# Reading a designed interface on an acetyltransferase, one substitution at a time

## The target and its site

The target is a GNAT family N-acetyltransferase from Akkermansia, possibly a single domain of a longer protein. Enzymes of this family move an acetyl group from acetyl-CoA onto an amine.

Target sequence: MIESGSGDIMIAERDNAVIGFVHVEENAPPPYPSVVPHKYACIIDFFVMREYRRNGAGRLLLDKVKRWTKSRNQEYLELMVWENNGSGRRFYEREHFTTASRTMRLDV

The binder is a minibinder of 85 residues, built mostly from helices, with a short strand near its N-terminus.

Starting design: MPIIPLGPLFSQIGKMSEEELKEELRKKSPEELKKILKRLYQIIEIREEYSKGKYSGAGTKEGREKVLEEVKYMSKLIEEVLAER

In silico complex, binder last:
Amino acid sequence: MIESGSGDIMIAERDNAVIGFVHVEENAPPPYPSVVPHKYACIIDFFVMREYRRNGAGRLLLDKVKRWTKSRNQEYLELMVWENNGSGRRFYEREHFTTASRTMRLDV
Amino acid sequence: MPIIPLGPLFSQIGKMSEEELKEELRKKSPEELKKILKRLYQIIEIREEYSKGKYSGAGTKEGREKVLEEVKYMSKLIEEVLAER
């Protein structure tokens, strides 16, 4: 089997049905002279059916991604979550994520 | 509740030609391919039909579109390989 080079899609199943999935990708910052070259992981899609959120499916998927990140010598794991998604933000904070950046908008 | 990585197939999109990807798929039994295909159809259904609700997960519109594009592409390749047999 060819080793994964850039990413993975991991699924959670129950009773032969997909109940959640996560898409993670390997990334790197631009090769600017003042930036130490490194790799990091980015979750670009993370979904769990509402009915299964309290059954630990989200945590199990995230644990698998954390292990994937470590096994590939990636320095950190990032994701984007909307500011108004309070329950999602609370889950990620419980899983030890902290804020890396903010996108600011001025409506005109 | 098993967590199943699909990464070996998807990690090679963009690295291998379409024919090279099909050669990797041909190494799998029709039963394995049908099982993978069922899972991919379910992901497509989720992203096209299911509303995420108030507790939607992480990601961006671009990320969700990429998942859908990659899953549809792989589904098409698997369908073509199965049709050969």

Structures and outcomes alike were calculated; nothing here was measured at the bench.

The site is largely a sheet surface. On one side runs the target strand from Asp8 to Glu13, and in the starting model the binder's N-terminal strand paired with it, backbone to backbone. On another side, the binder's loop around Ala58 paired with the target's Phe46 and Met80. Between them, the binder's third and fourth helices crossed a patch that mixes greasy residues (the target's Val18, Phe21, Phe47 and Met49) with acidic ones (the target's Glu13, Glu25 and Asp45).

Each mutant below was compared with the current lead, the best design up to that point.

## The third helix and the N-terminal strand

The first mutant combined F10M, R39H and R47N, and it underperformed the starting design in silico. Phe10 sits on the first helix, and both it and its methionine replacement packed against the target's Ile9. The other two positions are on the third helix. Arg39 had formed a salt bridge with the target's Glu13 and packed on Ile11 and Val18; His39 kept Ile11 and only a hydrogen bond to Glu13. Arg47 had bridged to the target's Asp45 and lain against Phe21 and Phe47, whereas Asn47 merely grazed Phe21 and Asp45. Losing positive charge beside two acids may explain the drop, but the three substitutions cannot be separated. The starting design remained the current lead.

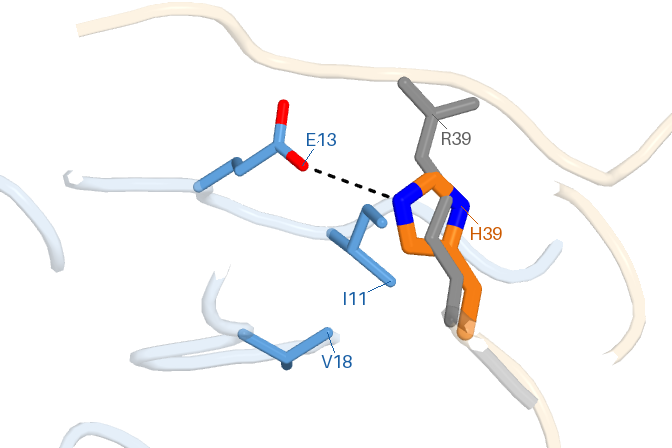
Close-up of R39H, with the old side chain gray, the new one orange, and the target's Ile11, Glu13 and Val18 in blue. Throughout, dashed lines are the polar contacts of just the one model drawn; the text goes by what most predictions agree on, which may be fewer bonds.

The next mutant carried one substitution, I4Y, and the prediction put it level with the lead. Residue 4 lies in the binder's strand, where its backbone pairs with the target's Ile11. That pairing survived. Ile4 had packed on both Ile11 and Glu13 of the target; Tyr4 kept only Glu13, while the binder's Ile43 picked up Ile11. These small exchanges may have offset one another. I4Y was not carried forward.

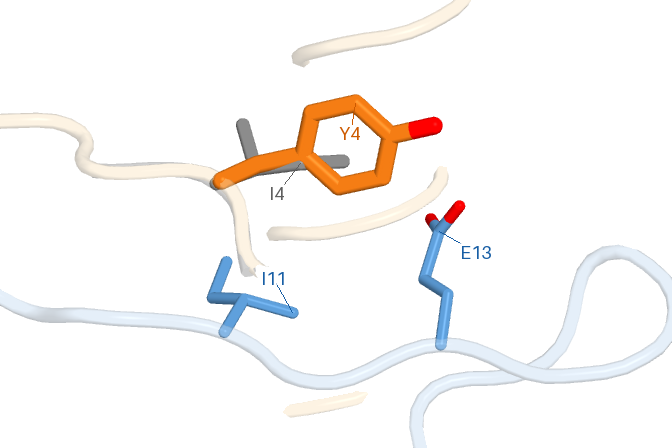
Close-up of I4Y, with the target's Ile11 and Glu13.

One residue earlier in the strand, I3R was predicted to weaken binding. Ile3 had been tucked against the target's Ala12, Leu60, Leu61 and the chain of Lys64. Arg3 had only slight contact with Ile11 and Leu60, and the neighboring backbone pairings, Pro2 with the target's Glu13 and Ile4 with its Ile11, disappeared too. A likely reason is that a charged side chain suits this mostly greasy pocket poorly. The lead stood.

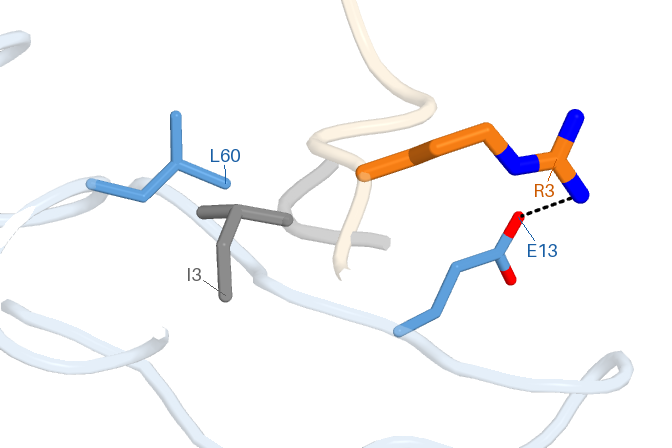
Close-up of I3R, with the old binder laid onto the new pose and the target's Glu13 and Leu60 drawn.

## The fourth helix and the first residue

K66L, on the fourth helix, left predicted binding essentially unchanged. Lys66 had formed a salt bridge with the target's Glu25 and packed on Glu25 and Ile44. Leu66 gave up the bridge and kept only a light touch on Ile44. Ser11 of the binder gained contact with the target's Gly7, but the contacts do not really explain why losing a salt bridge cost so little. The lead kept Lys66.

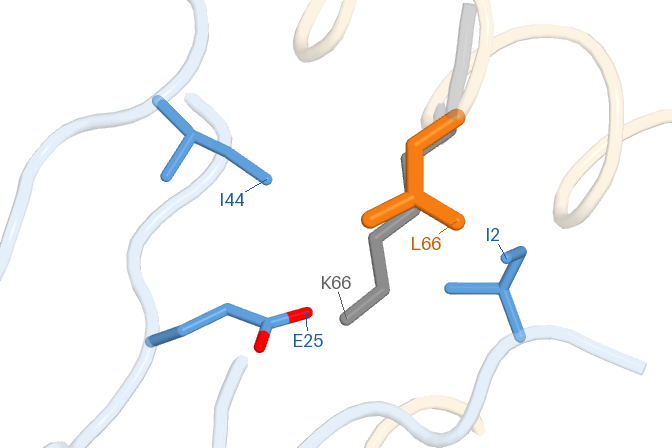
Close-up of K66L, with the target's Ile2, Glu25 and Ile44.

At the very start of the chain, M1H also came out about even in the prediction. Met1 had rested on the target's Ala12, Ile19 and Ala57. His1 held on to Ile19 and Ala57 and exchanged Ala12 for Arg14. With most of the contact retained, a small effect is unsurprising. Met1 stayed in the lead.

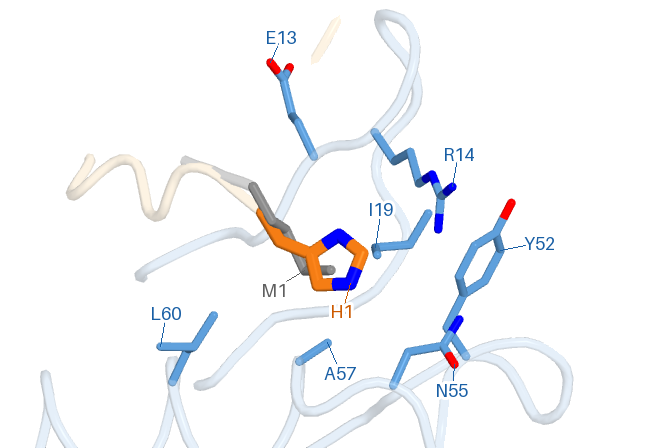
Close-up of M1H, with the target's Glu13, Arg14, Ile19, Tyr52, Asn55, Ala57 and Leu60.

## The loop before the fourth helix, and its neighbors

G57L came out ahead in the prediction. Position 57 is in the loop leading to the fourth helix. Gly57, with no side chain, had barely met the target's Phe46, Asn85 and Tyr92. Leu57 packed on Phe46 and Val48, and its backbone paired with that of Phe46. It also made a backbone hydrogen bond to the target's Tyr92, one that Ala58 had made before. The gain probably reflects greasy surface filled where there had been none. This mutant became the current lead, so everything that follows was compared with a design carrying Leu57.

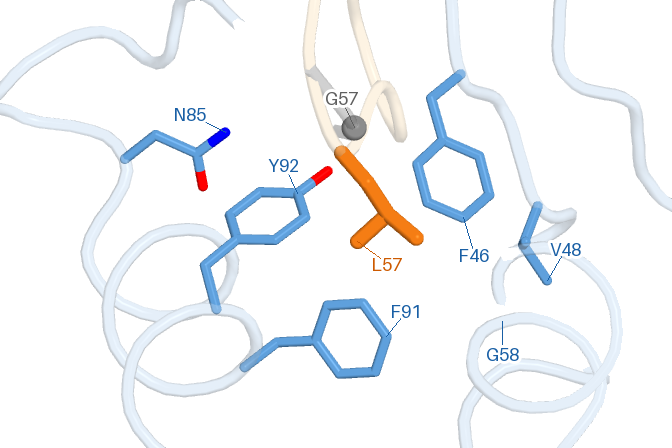
Close-up of G57L, with the target's Phe46, Val48, Gly58, Asn85, Phe91 and Tyr92.

Back on the third helix, Q42D was predicted to strengthen binding again. The side chain of Gln42 had hydrogen-bonded to the target's backbone at Asn16 and Val18. Asp42 kept the bond at Val18 and its packing there, and the side chain of the binder's Lys38 took over the one at Asn16. Tyr50 and Ala58 of the binder also gained packing, on Met49 and Phe46 of the target, while Met1 lost Leu60. The smaller aspartate may have left room for Lys38 to join in. Q42D was carried forward, making a lead with Leu57 and Asp42.

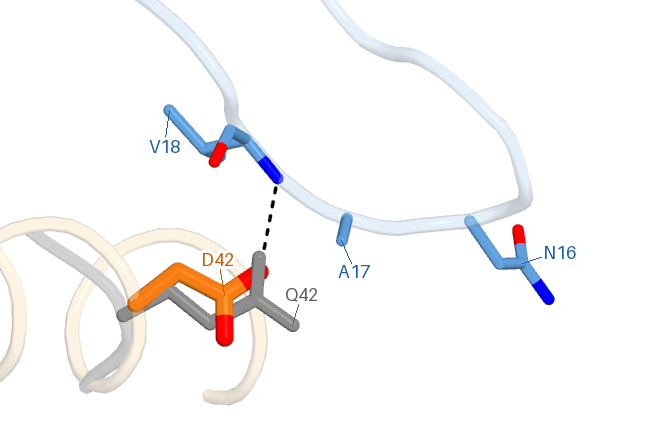
Close-up of Q42D, with the target's Asn16, Ala17 and Val18.

Next came P2K, R39Q and L57P together, and the mutant underperformed the lead by a large margin in silico. At position 2, by the start of the strand, the backbone pairing with the target's Glu13 was unaffected. Gln39 still packed on Ile11, Glu13 and Val18, but had a hydrogen bond to Glu13 in place of the salt bridge. Pro57 kept the backbone hydrogen bond to Tyr92 and lost both the backbone pairing with Phe46 and the packing on Phe46 and Val48. Elsewhere, Met1, Leu6 and Tyr55 of the binder each lost a contact. The lost charge at 39 and the lost greasy contact at 57 are both plausible causes, and this mutant cannot apportion them. The lead was unchanged.

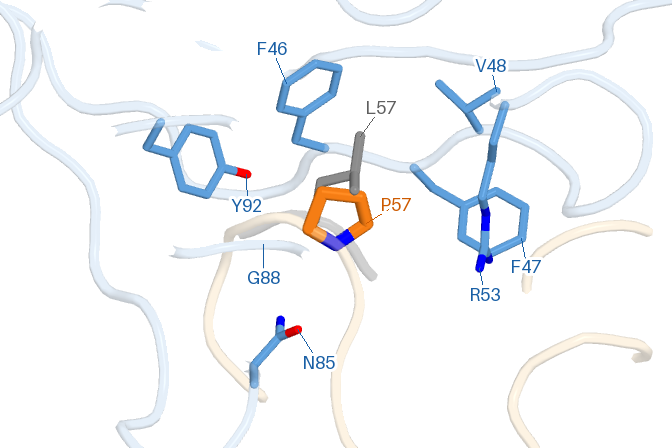
Close-up of L57P, with the target's Phe46, Phe47, Val48, Arg53, Asn85, Gly88 and Tyr92.

## The strand, its tip and the fourth helix

I4R, P5A and V67T were made together, and the trio outperformed the lead in silico. Arg4 kept the strand's backbone pairing with the target's Ile11 and packed there, while adding a salt bridge to Glu13. Ala5, also in the strand, lost the packing that Pro5 had on Lys64. On the fourth helix, Val67 had packed on His23 and Asp45; Thr67 packed on Phe21 and Asp45 and hydrogen-bonded to His23 and Asp45. The binder's Ile13 and Glu69 now reached the target's Ile2, and Glu70 its Ser4, though Met1, Tyr50 and Tyr55 each lost a contact. New charge pairing at 4 and polar contact at 67 fit the gain, but neither was tested alone. All three substitutions entered the lead, joining Leu57 and Asp42.

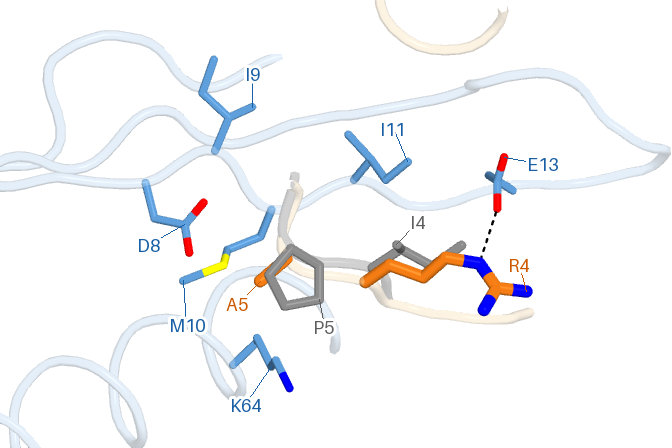
Close-up of I4R and P5A, with the target's Asp8, Ile9, Met10, Ile11, Glu13 and Lys64.

P2R, tried by itself, made little difference to predicted binding. Pro2 and Arg2 both met the target's Glu13 through the backbone, and the new side chain formed no salt bridge with that acid. Tyr55 of the binder regained Arg53 as Met1 let go of Ala12. Since the lasting contact here belongs to the backbone, the side chain may matter little. Pro2 stayed.

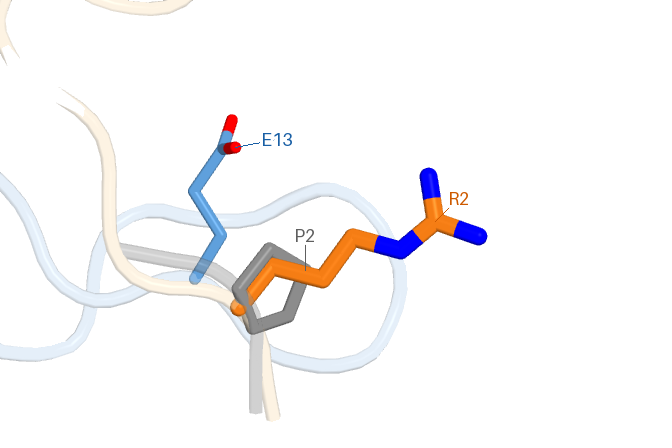
Close-up of P2R, with the target's Glu13.

## The third helix over the aromatic patch

The mutant with F10L, I46V and G59M was predicted to diminish binding severely. Leu10 still packed on the target's Ile9. On the third helix, Ile46 had covered Phe21, Phe47 and Met49, and the smaller Val46 no longer reached Phe21. In the loop before the fourth helix, Gly59 had paired its backbone with the target's Met80; Met59 lost that pairing and made only loose contact with Ile44, Asp45, Met80 and Trp82. Leu57, Ala58 and Arg64 of the binder lost packing as well, despite a few gains elsewhere. The damage may lie at 46, at 59 or in both. None of the three was kept.

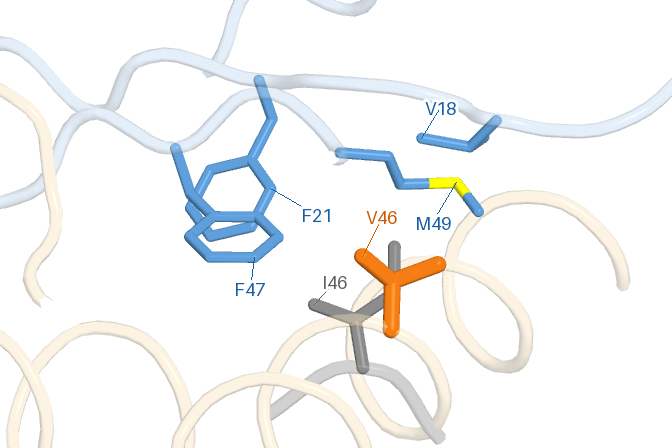
Close-up of I46V, with the target's Val18, Phe21, Phe47 and Met49.

R47L, a single substitution on the same helix, came out far behind in the prediction. Arg47 had packed on Phe21 and Phe47 while its charge met the target's Asp45. Leu47 held only Phe21. The binder's Lys15 also lost its hydrogen bond to Ser6, and Ala58 its packing on Phe46. The simplest inference is that an uncharged side chain leaves Asp45 without its partner. Arg47 remained in the lead.

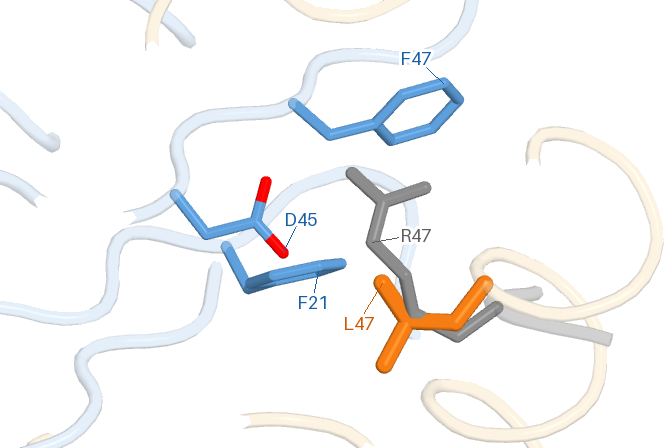
Close-up of R47L, with the target's Phe21, Asp45 and Phe47.

## The chain start and the connecting loops

P2L was predicted to bind about as well as the lead. Leu2, like Pro2, offered the target's Glu13 only its backbone, and the one other change was the loss of Lys15's hydrogen bond to the target's Ser6. A greasy side chain seems to have as little to do here as a charged one. The lead kept its proline.

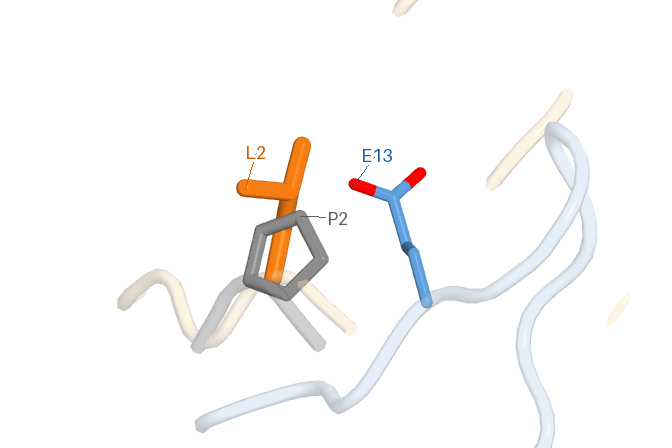
Close-up of P2L, with the target's Glu13.

With P2R, S17T and S56D combined, the prediction again showed no clear change. Arg2 kept the backbone pairing, and residue 17, in a loop, had no lasting contact with the target before or after. Ser56, in the loop beside Leu57, had made only light contacts. Asp56 gained a backbone hydrogen bond to the target's Asn85 but set a negative charge near Asp45. Tyr55 lost its packing on Phe47 and Arg50, while Ile46 and Tyr50 gained Val18 and Met49. These gains and losses may have canceled out. The lead did not change.

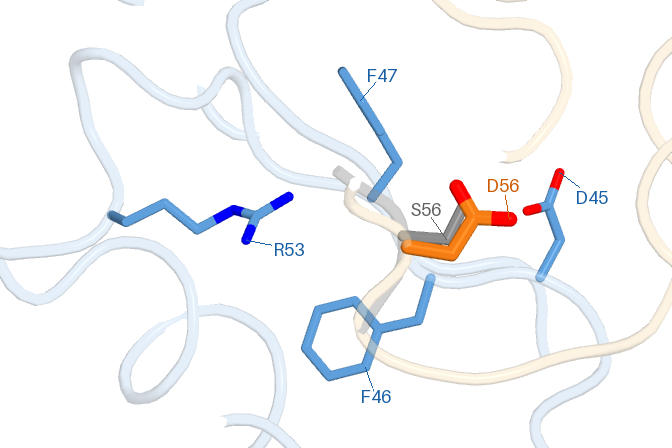
Close-up of S56D, with the target's Asp45, Phe46, Phe47 and Arg53.

P2R, Y50F and Y55P together likewise scarcely moved the prediction. Positions 50 and 55 sit in the loop after the third helix. Tyr50 had packed on the target's Phe47, and Phe50 packed on Met49 instead. Pro55 lost the tyrosine's packing on Phe47 and Arg50 but kept the backbone hydrogen bond to Arg53. Ser51 of the binder moved onto Phe47, which may have made up for part of the loss. The lead retained both tyrosines.

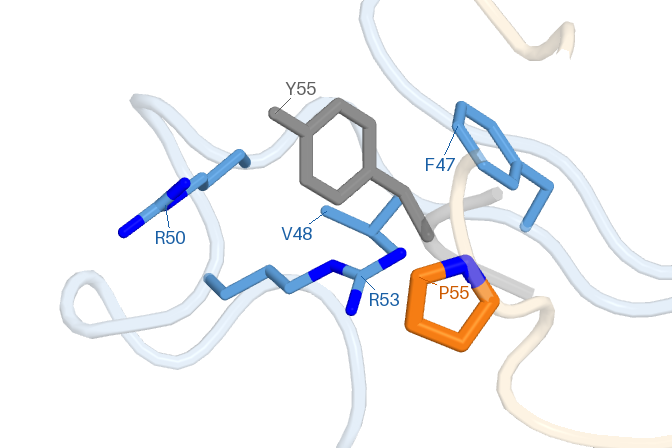
Close-up of Y55P, with the target's Phe47, Val48, Arg50 and Arg53.

G7H, just past the strand, was also a near tie in the prediction. Gly7 had made a backbone hydrogen bond to the target's Asp8; His7 made no lasting contact, and Ile13 and Glu69 of the binder drew away from Ile2. The contacts would suggest a cost, so they do not account for the tie. Gly7 was retained.

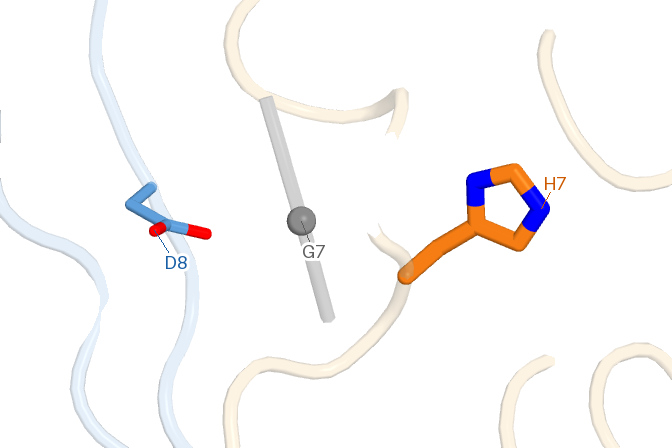
Close-up of G7H, with the target's Asp8.

## Greasy contacts and charged partners

F10L, now on its own, neither strengthened nor weakened predicted binding to any clear degree. Phe10 and Leu10 both packed on the target's Ile9, and only Thr67's packing on Asp45 was lost. The spot appears to need a greasy side chain more than an aromatic one. Phe10 stayed.

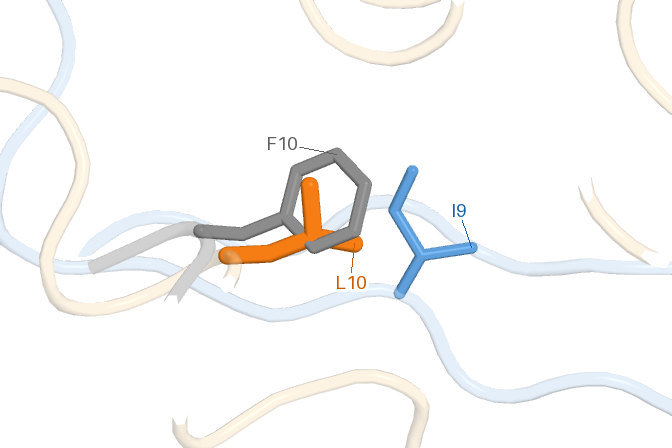
Close-up of F10L, with the target's Ile9.

I43M, on the third helix, underperformed the lead in silico. Ile43 and Met43 both packed on the target's Phe21, so the direct contact does not explain the result. Around it, Ile13 and Glu69 of the binder lost Ile2, while Met1 and Ile46 gained Ile19 and Val18. The lead kept its isoleucine.

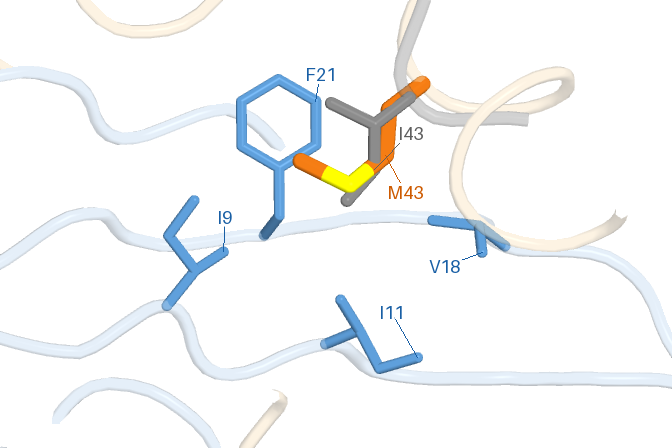
Close-up of I43M, with the target's Ile9, Ile11, Val18 and Phe21.

R4W, R39K and K66H were made together, and the mutant was predicted to weaken binding. Trp4 kept the backbone pairing with the target's Ile11, but lost its packing there and the salt bridge to Glu13. Lys39 preserved its own bridge to Glu13 and gave up Val18. His66 replaced the salt bridge to Glu25 with a hydrogen bond and no longer packed on Ser4 or Ile44. Less charge pairing with the target's acids is a reasonable explanation, though the shares of the three are unknown. The lead stood.

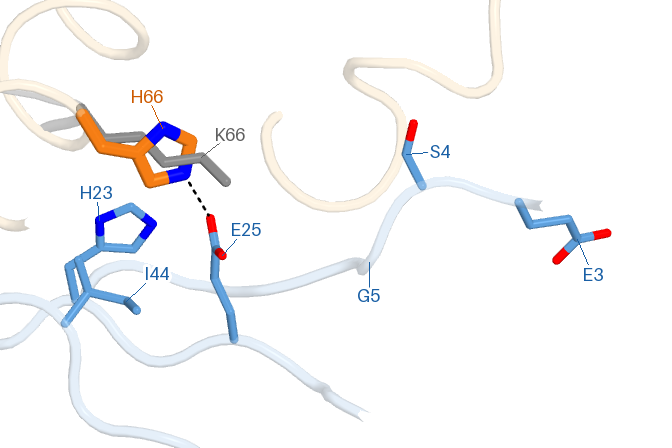
Close-up of K66H, with the target's Glu3, Ser4, Gly5, His23, Glu25 and Ile44.

## The final design

The best design overall was therefore the one that brought in I4R, P5A and V67T on top of G57L and Q42D. It was predicted to bind far better than the starting design.

Final design: MPIRALGPLFSQIGKMSEEELKEELRKKSPEELKKILKRLYDIIEIREEYSKGKYSLAGTKEGREKTLEEVKYMSKLIEEVLAER

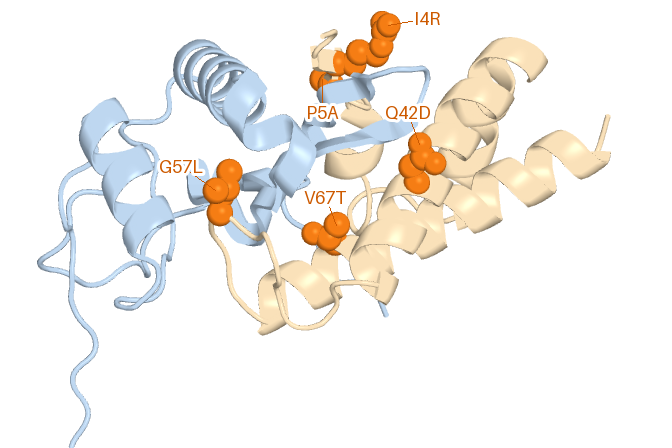
The whole final complex, with the target pale blue, the binder pale orange, and the side chains that differ from the start shown as orange spheres.

## What this target wants from a binder

The predictions favor a binder that pairs its backbone with the target's edge strand and sets positive charge against the target's acids. Arg47 has the clearest case: leucine there, tested alone, was heavily penalized, in keeping with a need for a long, positive side chain that meets Asp45 and also covers Phe21 and Phe47. Arg39, facing Glu13, looks similar, but its replacements were only ever tried in company. Arginine at 4 belonged to a favorable trio, while uncharged tyrosine there made no difference. Charge is not always decisive, since leucine at 66 cost little.

Greasy side chains belong where the target is greasy. Position 3 favors isoleucine over arginine, and position 57 favors leucine over glycine. Position 10 accepts phenylalanine or leucine against Ile9. Isoleucine is the safer choice at 43, for reasons the contacts leave open, and probably at 46, where valine was tested only alongside other changes.

Polar groups can help at the edges of this patch. Aspartate at 42 was favored for its bond to the backbone at Val18, and threonine at 67 came with a gain it shared with two other substitutions.

Positions 1, 2 and 7 tolerated the single changes tried, so they offer freedom more than leverage. The things to avoid are a charged residue in the pocket at 3 and the loss of positive charge at 47. It also seems prudent to avoid proline at 57 and methionine at 59, although each was seen only in a group.